Minibinder design against N-acylneuraminate cytidylyltransferase

Target, N-acylneuraminate cytidylyltransferase from Bacillaceae: MNISIIPARGGSKGLKRKNIINLKDKPLIAYTIEAALQSKIIDKVIVSTDDEEIANVAKKHGAEVPFIRPKELATDTASSIDVVKHAISFLEVEMGLEVDCIVLLQPTSPLRTSSDIDTAVESFFANKATSLQSVSPATVHPYWIKTVINGELIDLVKDTPKYTRRQDLPEAYQLNGAIYICKRELIFKENSLVGSNNIPYIMPADRSVDIDNKTDLKLAEFLINERLGY

Starting binder: GPTPLEREVHRLILEAYDELKRPDAVEAKVRNEKAGISIIASIEGDGTYLVFIFIRQKGKVISHFARLTEEEILALQ

Structure prediction before any mutation:
Amino acid sequence: MNISIIPARGGSKGLKRKNIINLKDKPLIAYTIEAALQSKIIDKVIVSTDDEEIANVAKKHGAEVPFIRPKELATDTASSIDVVKHAISFLEVEMGLEVDCIVLLQPTSPLRTSSDIDTAVESFFANKATSLQSVSPATVHPYWIKTVINGELIDLVKDTPKYTRRQDLPEAYQLNGAIYICKRELIFKENSLVGSNNIPYIMPADRSVDIDNKTDLKLAEFLINERLGY
Amino acid sequence: GPTPLEREVHRLILEAYDELKRPDAVEAKVRNEKAGISIIASIEGDGTYLVFIFIRQKGKVISHFARLTEEEILALQ
């Protein structure tokens, strides 16, 4: 089975109650739940949350919430792998499901669509991949990223060319957090979400907004309205 | 002292630990259907044990998580 897992803890560092604050006219998490439910390939849409209010919102929007996430897995330092392992173990042991492939969908990527999910899953199987990560063109090329050490501006990437025009930069992509796809055995045997055959799903910038603050919400709302023709 | 439920959880954790001593064991799944308890345990690369505890009560399943050292598991005896 292809199982989508939507991790949505109650705590957040930036926006309070981030996963259930409204983006336009719906809770943030609802965009991800709806995209997953509209997928032609996802067999079940599971929300992992430690928070009863988030669980109720998720169920209202059609997701399954068969468990409440243990508090120990909802801390700022909790491992995403342990959260995924917990969900898989519950589905297999308590629900008798055969989990083959996990599609991890972060609620903070509200503009990722069901077509993105389906295309990514199809590519994953067609290439016989062990993992897939969605990416977008880098907003700042790595050769133009610096750090400050002892009051000096230093190239972050070793061997950065000294003088490079934007058009001469090699293609670079950044993880956008929107879609992760993994084989079950990669997670349990290698304790990893990234395998030896790890392929990209390339997304445009206007579907790659990640929600961390109020500015991100405003941008996401603008892009939703553009999509709808407002 | 531990409650009867806690004693059964401890016993099942020790049973899972024993299963993980087998060569090439990656994961152990043990359960007590009458008590409504399921334990899923695995060995991590640092030698600790990842333990998921599912307790079924009145149609609901309560989930617990622990990361235990071997010493902590053996202390459950």
């Amino acid at each position: 089975m292809n199982i989508s897992i939507i991790p949505a803890r109650g705590g957040s560092k930036g926006l309070k109650r981030k996963n259930i604050i409204n983006l336009k006219d719906k809770p943030l998490i609802a965009y991800t739940i709806e995209a997953a439910l509209q997928s032609k390939i996802i067999d079940k849409v599971i929300v992992s949350t430690d928070d009863e209010e988030i669980a109720n919102v998720a169920k209202k929007h059609g997701a399954e919430v068969p468990f409440i996430r243990p508090k120990e897995l909802a801390t700022d330092t909790a491992s995403s792998i342990d959260v995924v392992k917990h969900a898989i173990s519950f589905l297999e042991v308590e629900m008798g499901l055969e989990v083959d492939c996990i599609v991890l969908l972060q609620p903070t990527s509200p503009l990722r669509t069901s077509s993105d999910i389906d295309t990514a899953v199809e590519s994953f199987f067609a290439n016989k991949a062990t993992s897939l990560q969605s990416v977008s063109p880098a907003t700042v090329h790595p050769y133009w990223i610096k750090t400050v050490i002892n009051g000096e501006l230093i190239d972050l990437v070793k061997d950065t060319p000294k003088y490079t025009r934007r058009q001469d930069l090699p293609e670079a992509y950044q993880l956008n957090g929107a879609i992760y796809i993994c084989k079950r055995e990669l997670i349990f045997k290698e304790n990893s979400l990234v395998g030896s055959n790890n392929i990209p799903y390339i997304m445009p910038a206007d579907r790659s907004v990640d929600i961390d603050n109020k500015t991100d919400l405003k941008l996401a709302e603008f892009l939703i309205n553009e999509r709808l023709g407002y | 002292g531990p409650t009867p439920l806690e004693r059964e959880v401890h016993r099942l954790i020790l049973e899972a630990y024993d299963e993980l001593k087998r060569p090439d064991a990656v994961e152990a799944k043990v359960r007590n259907e009458k008590a409504g308890i399921s334990i899923i345990a695995s060995i991590e690369g640092d030698g600790t044990y990842l333990v998921f505890i599912f307790i079924r009560q009145k149609g609901k399943v309560i989930s617990h998580f622990a990361r235990l050292t071997e010493e902590e598991i053996l202390a459950l005896q």

All structures and binding effects here are predictions from modelled interfaces, not measurements.

Trial 1. The change is F54→M, on the binder's third strand, where the phenylalanine lies against target helix residues H86, S89, F90 and E94. The model estimates that it diminishes binding. Methionine keeps the other contacts but loses H86, suggesting that a flexible chain covers this surface less well than a flat ring.

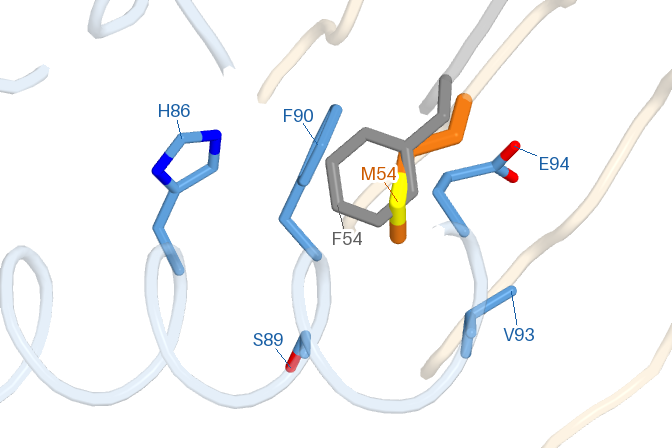
F54→M beside target H86, S89, F90, V93 and E94, with the old side chain gray, the new one orange and target residues blue. Only one of the repeated predictions is pictured each time, with dashes for its possible hydrogen bonds; only those that persist from model to model count as bonds in the text.

Trial 2. E27→T, on the first strand, comes with V61→L, on the fourth. E27 forms a salt bridge with target R184, and V61 rests on target F90 and E94. Introduced together, they are predicted to impair binding. T27 has no stable partner, L61 trades target E94 for F67, and binder K29 loses its salt bridge to target E92. The lost charge pairs are a plausible cause, but the two changes cannot be judged separately.

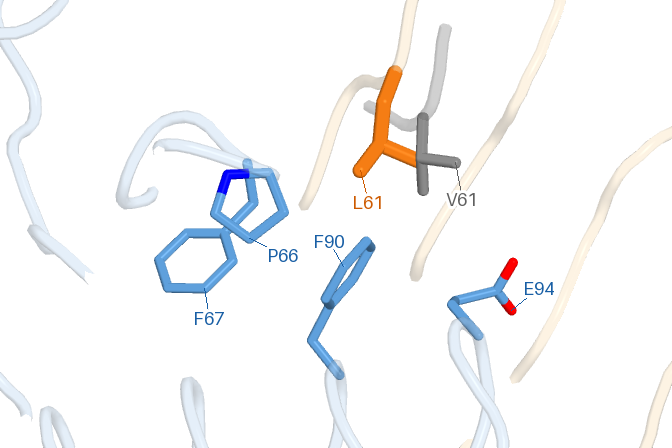
V61→L with target P66, F67, F90 and E94.

Trial 3. L50→D replaces a third-strand leucine that sits against target D82. Carrying it, the binder is expected to bind far better than the starting design, and this becomes the best design so far. D50 forms a salt bridge with target K85, which also gains a hydrogen bond from binder S42. This charged patch probably suits a carboxylate better than a hydrocarbon, with the pairing to K85 outweighing repulsion from nearby D82.

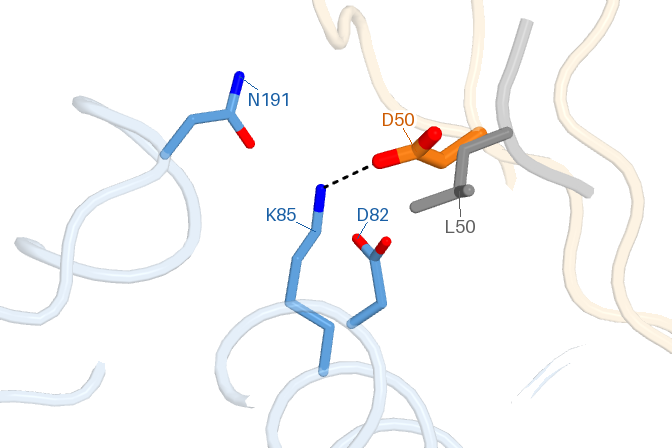
L50→D with target D82, K85 and N191.

Trial 4. S63→T alters a fourth-strand serine that touches target P70 and hydrogen-bonds to target H86. Per the model, it probably leaves recognition of the target intact, and it is not carried forward. Threonine keeps the H86 bond, adds one to the target's I68 backbone and reaches F90. It no longer touches P70, and binder F54 shifts from target H86 to V93, so gains and losses may cancel.

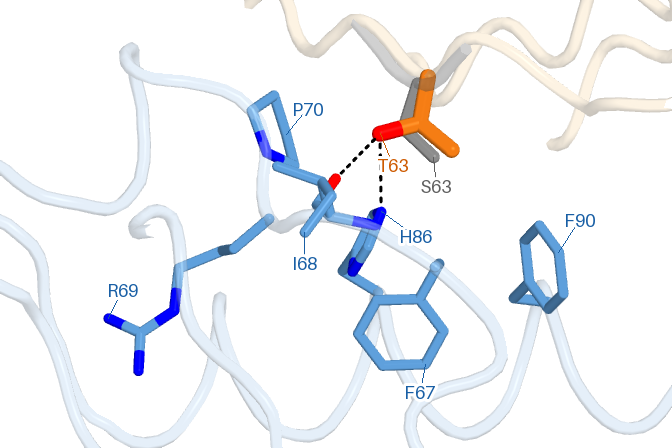
S63→T with target F67, I68, R69, P70, H86 and F90.

Trial 5. R31→L changes a first-strand arginine that only grazes target V93 and E94. Predicted affinity falls sharply from the best design so far. Leucine still brushes V93, and such light contacts do not explain so large a drop. Arginine may supply a useful positive charge near the acidic E94.

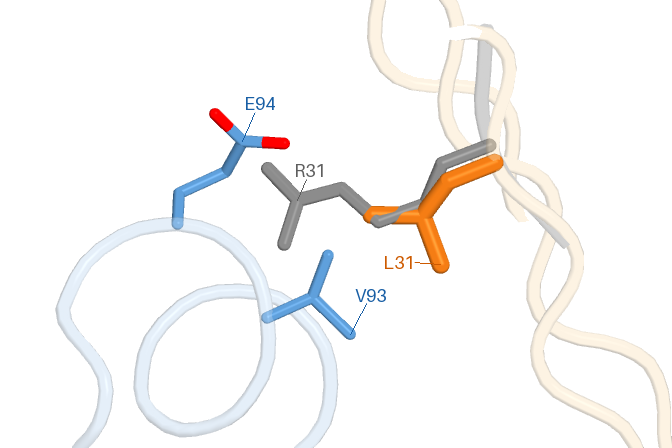
R31→L with target V93 and E94.

Trial 6. R67→E reverses the charge of a fourth-strand residue that forms a salt bridge with target D82. The model estimates that it weakens binding. E67 finds no lasting contact, although binder F65 now touches D82. The likely cost is the broken bridge, perhaps compounded by another acid in a region that already holds target D82 and binder D50.

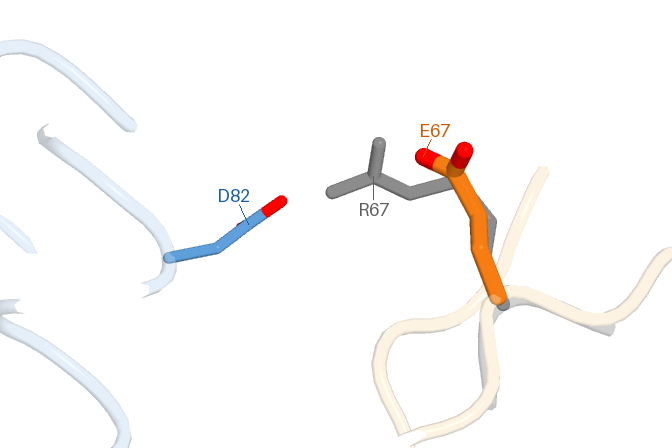
R67→E with target D82.

Trial 7. F54→Q returns to the ring lying across target H86, S89, F90 and E94. In this binder, it is predicted to impair binding severely. Glutamine stays against F90 and hydrogen-bonds to E94, but loses H86 and S89. The polar bond apparently cannot replace broad nonpolar coverage of the helix.

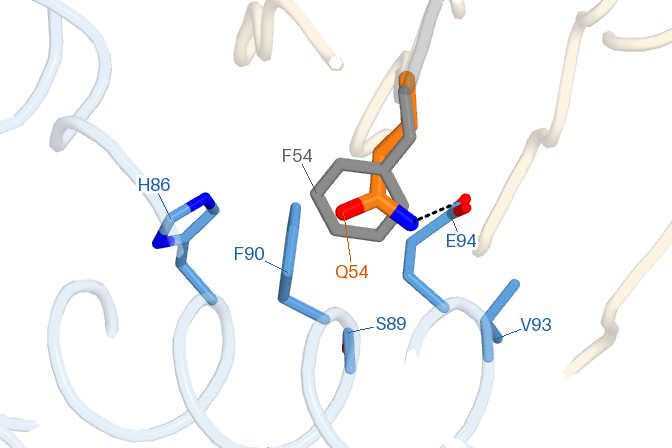
F54→Q with target H86, S89, F90, V93 and E94.

Trial 8. E27→Q is paired with V61→K. E27 bridges to target R184 while lying near the like-charged E92, and V61 contacts target F90 and E94. With both changes, the binder is expected to bind much worse than the best design so far. Q27 hydrogen-bonds to R184 and touches target F188, while K61 keeps only F90. Binder V26 also loses target K189, and binder S42 its bond to K85. Either the neutralized salt bridge or the charge placed against F90 could be responsible.

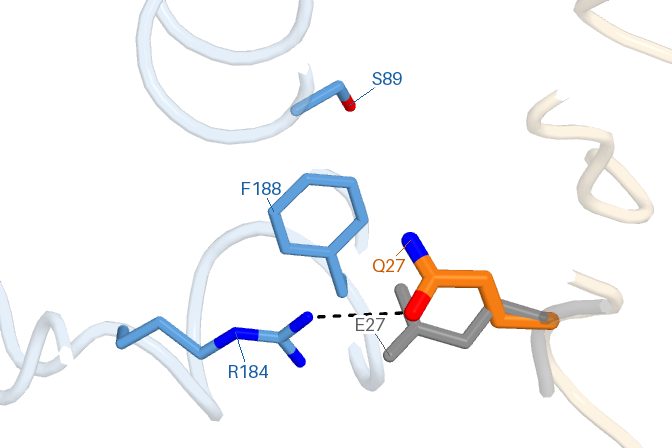
E27→Q with target S89, R184 and F188.

Trial 9. I40→K replaces a second-strand isoleucine that rests on target S89 and V93. Per the model, it probably impairs recognition of the target. Lysine reaches target F188, touching it and bonding to its backbone, but comes close to target K85. Binder S38 and S42 lose their hydrogen bonds to target E94 and K85. Repulsion and the difficulty of fitting a long side chain here may both contribute.

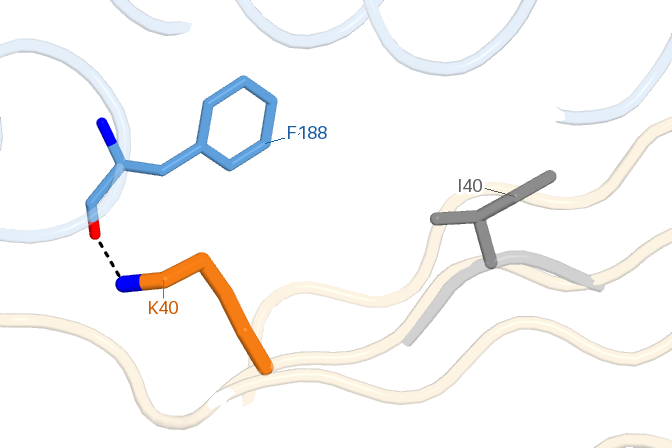
I40→K with target F188, the old binder laid onto the new pose.

Trial 10. F54→T puts a short, branched residue in place of the ring on target H86, S89, F90 and E94. Predicted affinity is greatly diminished against the best design so far. Threonine reaches only F90 and E94, and binder V61 also loses touch with E94. Like glutamine, it gives up both H86 and S89, which may be why both fare worse than methionine did.

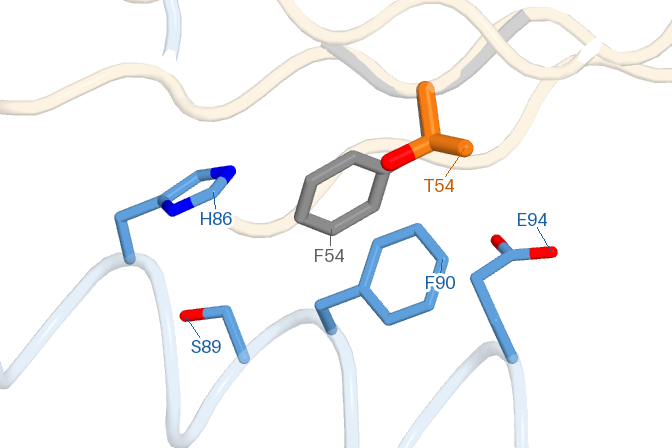
F54→T with target H86, S89, F90 and E94.

Trial 11. E44→Y, on the second strand, comes with G47→R, in the following loop. E44 hydrogen-bonds through its backbone to target N191, and G47 has no regular target contact. The model estimates that the pair boosts binding, and both are carried forward. Y44 keeps the backbone bond and R47 gains no partner, so the contacts do not explain the gain. A less negative binder might suit the acidic residues on this face of the target, but neither change can be credited alone.

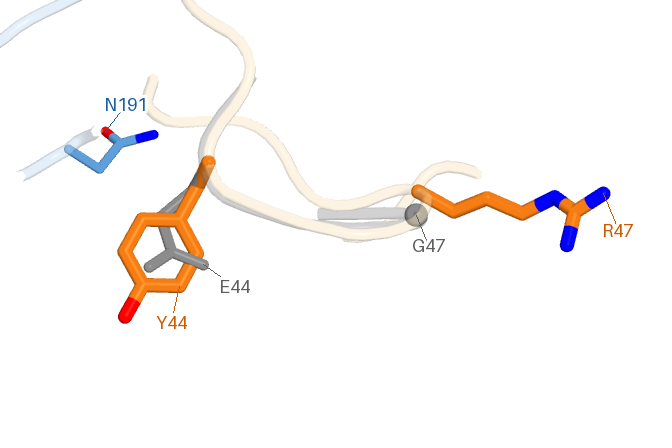
E44→Y and G47→R with target N191.

Trial 12. E19→K reverses a charge on the binder's first helix, at a residue with no persistent target contact. It has no appreciable predicted effect on binding and is not kept. Lysine makes no contact either, so added positive charge seems to offer little away from the interface.

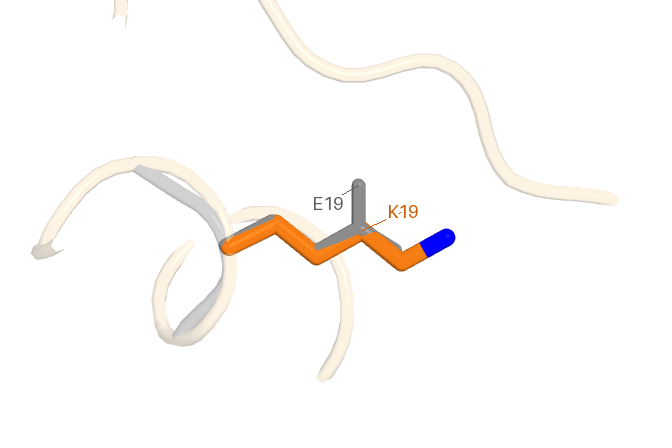
E19→K, with no target residue close enough to be drawn.

Trial 13. V26→I enlarges a loop residue that leans on target F188 and K189. Carrying it, the binder is expected to bind like the best design so far, so valine stays. Isoleucine keeps K189 but not F188, while binder F52 gains contact with target S89. The site appears to tolerate either branched nonpolar residue.

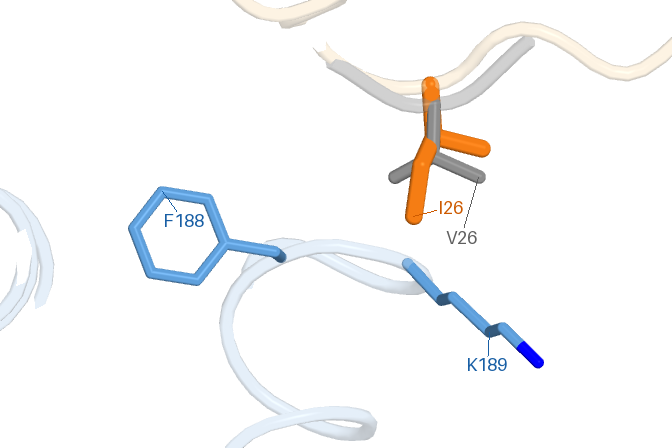
V26→I with target F188 and K189.

Trial 14. I40→A shortens the side chain that rests on target S89 and V93. Per the model, it probably enhances recognition of the target, and it is carried forward. Alanine only skims those residues, but binder F52 now meets S89, F54 meets V93 and E27 meets F188, though binder S42 loses its bond to target K85. Less bulk probably lets the neighbors settle against the target without the repulsion that lysine brought.

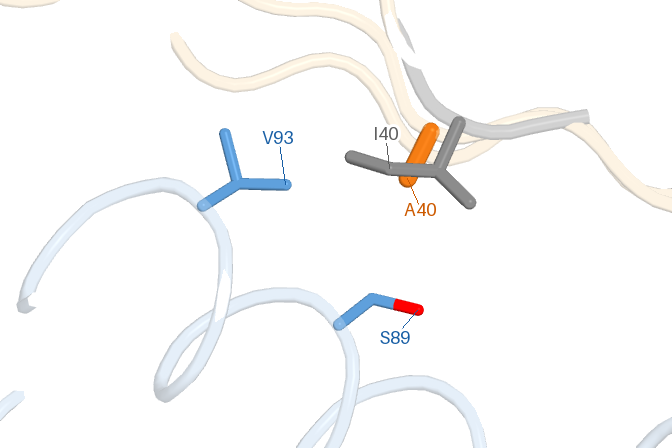
I40→A with target S89 and V93.

Trial 15. E27→N alters the glutamate that bridges to target R184, touches F188 and lies near E92. Predicted affinity drops below that of the best design so far. Asparagine keeps F188 and hydrogen-bonds to R184, but binder I43 and Y44 lose their backbone bonds to target N191, and binder S38 switches from target E94 to S89. This change, made alone, suggests that a neutral hydrogen bond is a poor substitute for the salt bridge, consistent with the paired changes in trials 2 and 8.

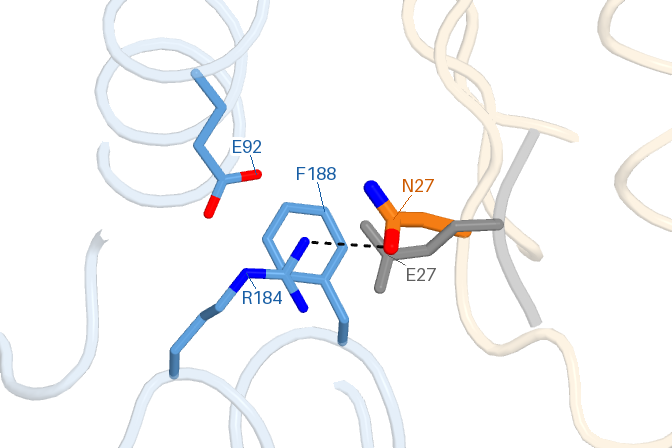
E27→N with target E92, R184 and F188.

Trial 16. S42→L enlarges a second-strand serine that touches target F188. The model estimates that it reduces binding. Leucine contacts both F188 and target K85, but binder I43 loses its backbone bond to target N191, binder S63 loses its packing against target P70 and H86, and binder R67 comes near the like-charged K85. The extra bulk probably shifts how the sheet sits.

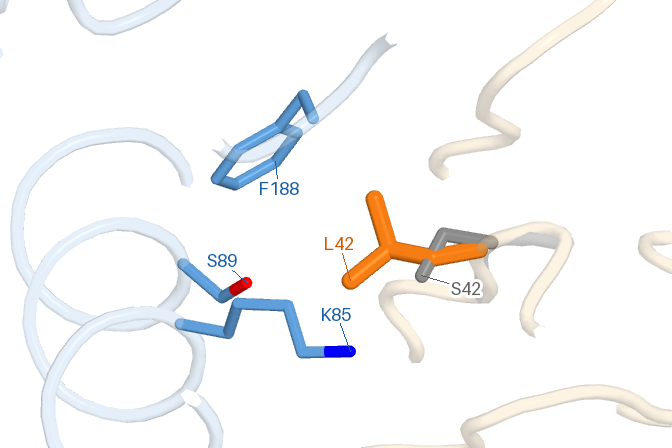
S42→L with target K85, S89 and F188.

The best design overall comes from trial 14. It carries I40→A, E44→Y, G47→R and L50→D, has a confidently modelled interface, and is predicted to bind far better than the starting binder.

Final binder: GPTPLEREVHRLILEAYDELKRPDAVEAKVRNEKAGISIAASIYGDRTYDVFIFIRQKGKVISHFARLTEEEILALQ

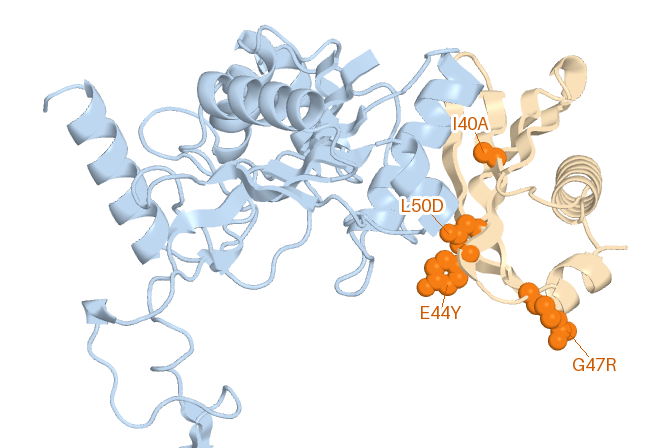
The final complex, with the target pale blue, the binder pale orange and the side chains that differ from the start as orange spheres.

The predictions favor a binder whose sheet lies against the target helix running from D82 to E94. At its center, binder F52 and F54 cover target K85, H86, S89, F90 and V93, with binder V61 alongside. Position 54 does best with its aromatic ring, and polar replacements cost the most. Around this core, the predictions favor matched charges: binder D50 with target K85, R67 with D82, and E27 with R184. Binder K29 and R56 also pair with target E92 and E94, though neither was varied. Arginine is preferred to leucine at 31 despite its light contact, and tyrosine at 44 with arginine at 47 is favored as a pair.

Small side chains suit binder positions 40 and 42, while 63 accepts serine or threonine and 26 accepts valine or isoleucine. The predictions argue against lysine at 40, leucine at 42, breaking the charge pairs, and giving up the ring at 54.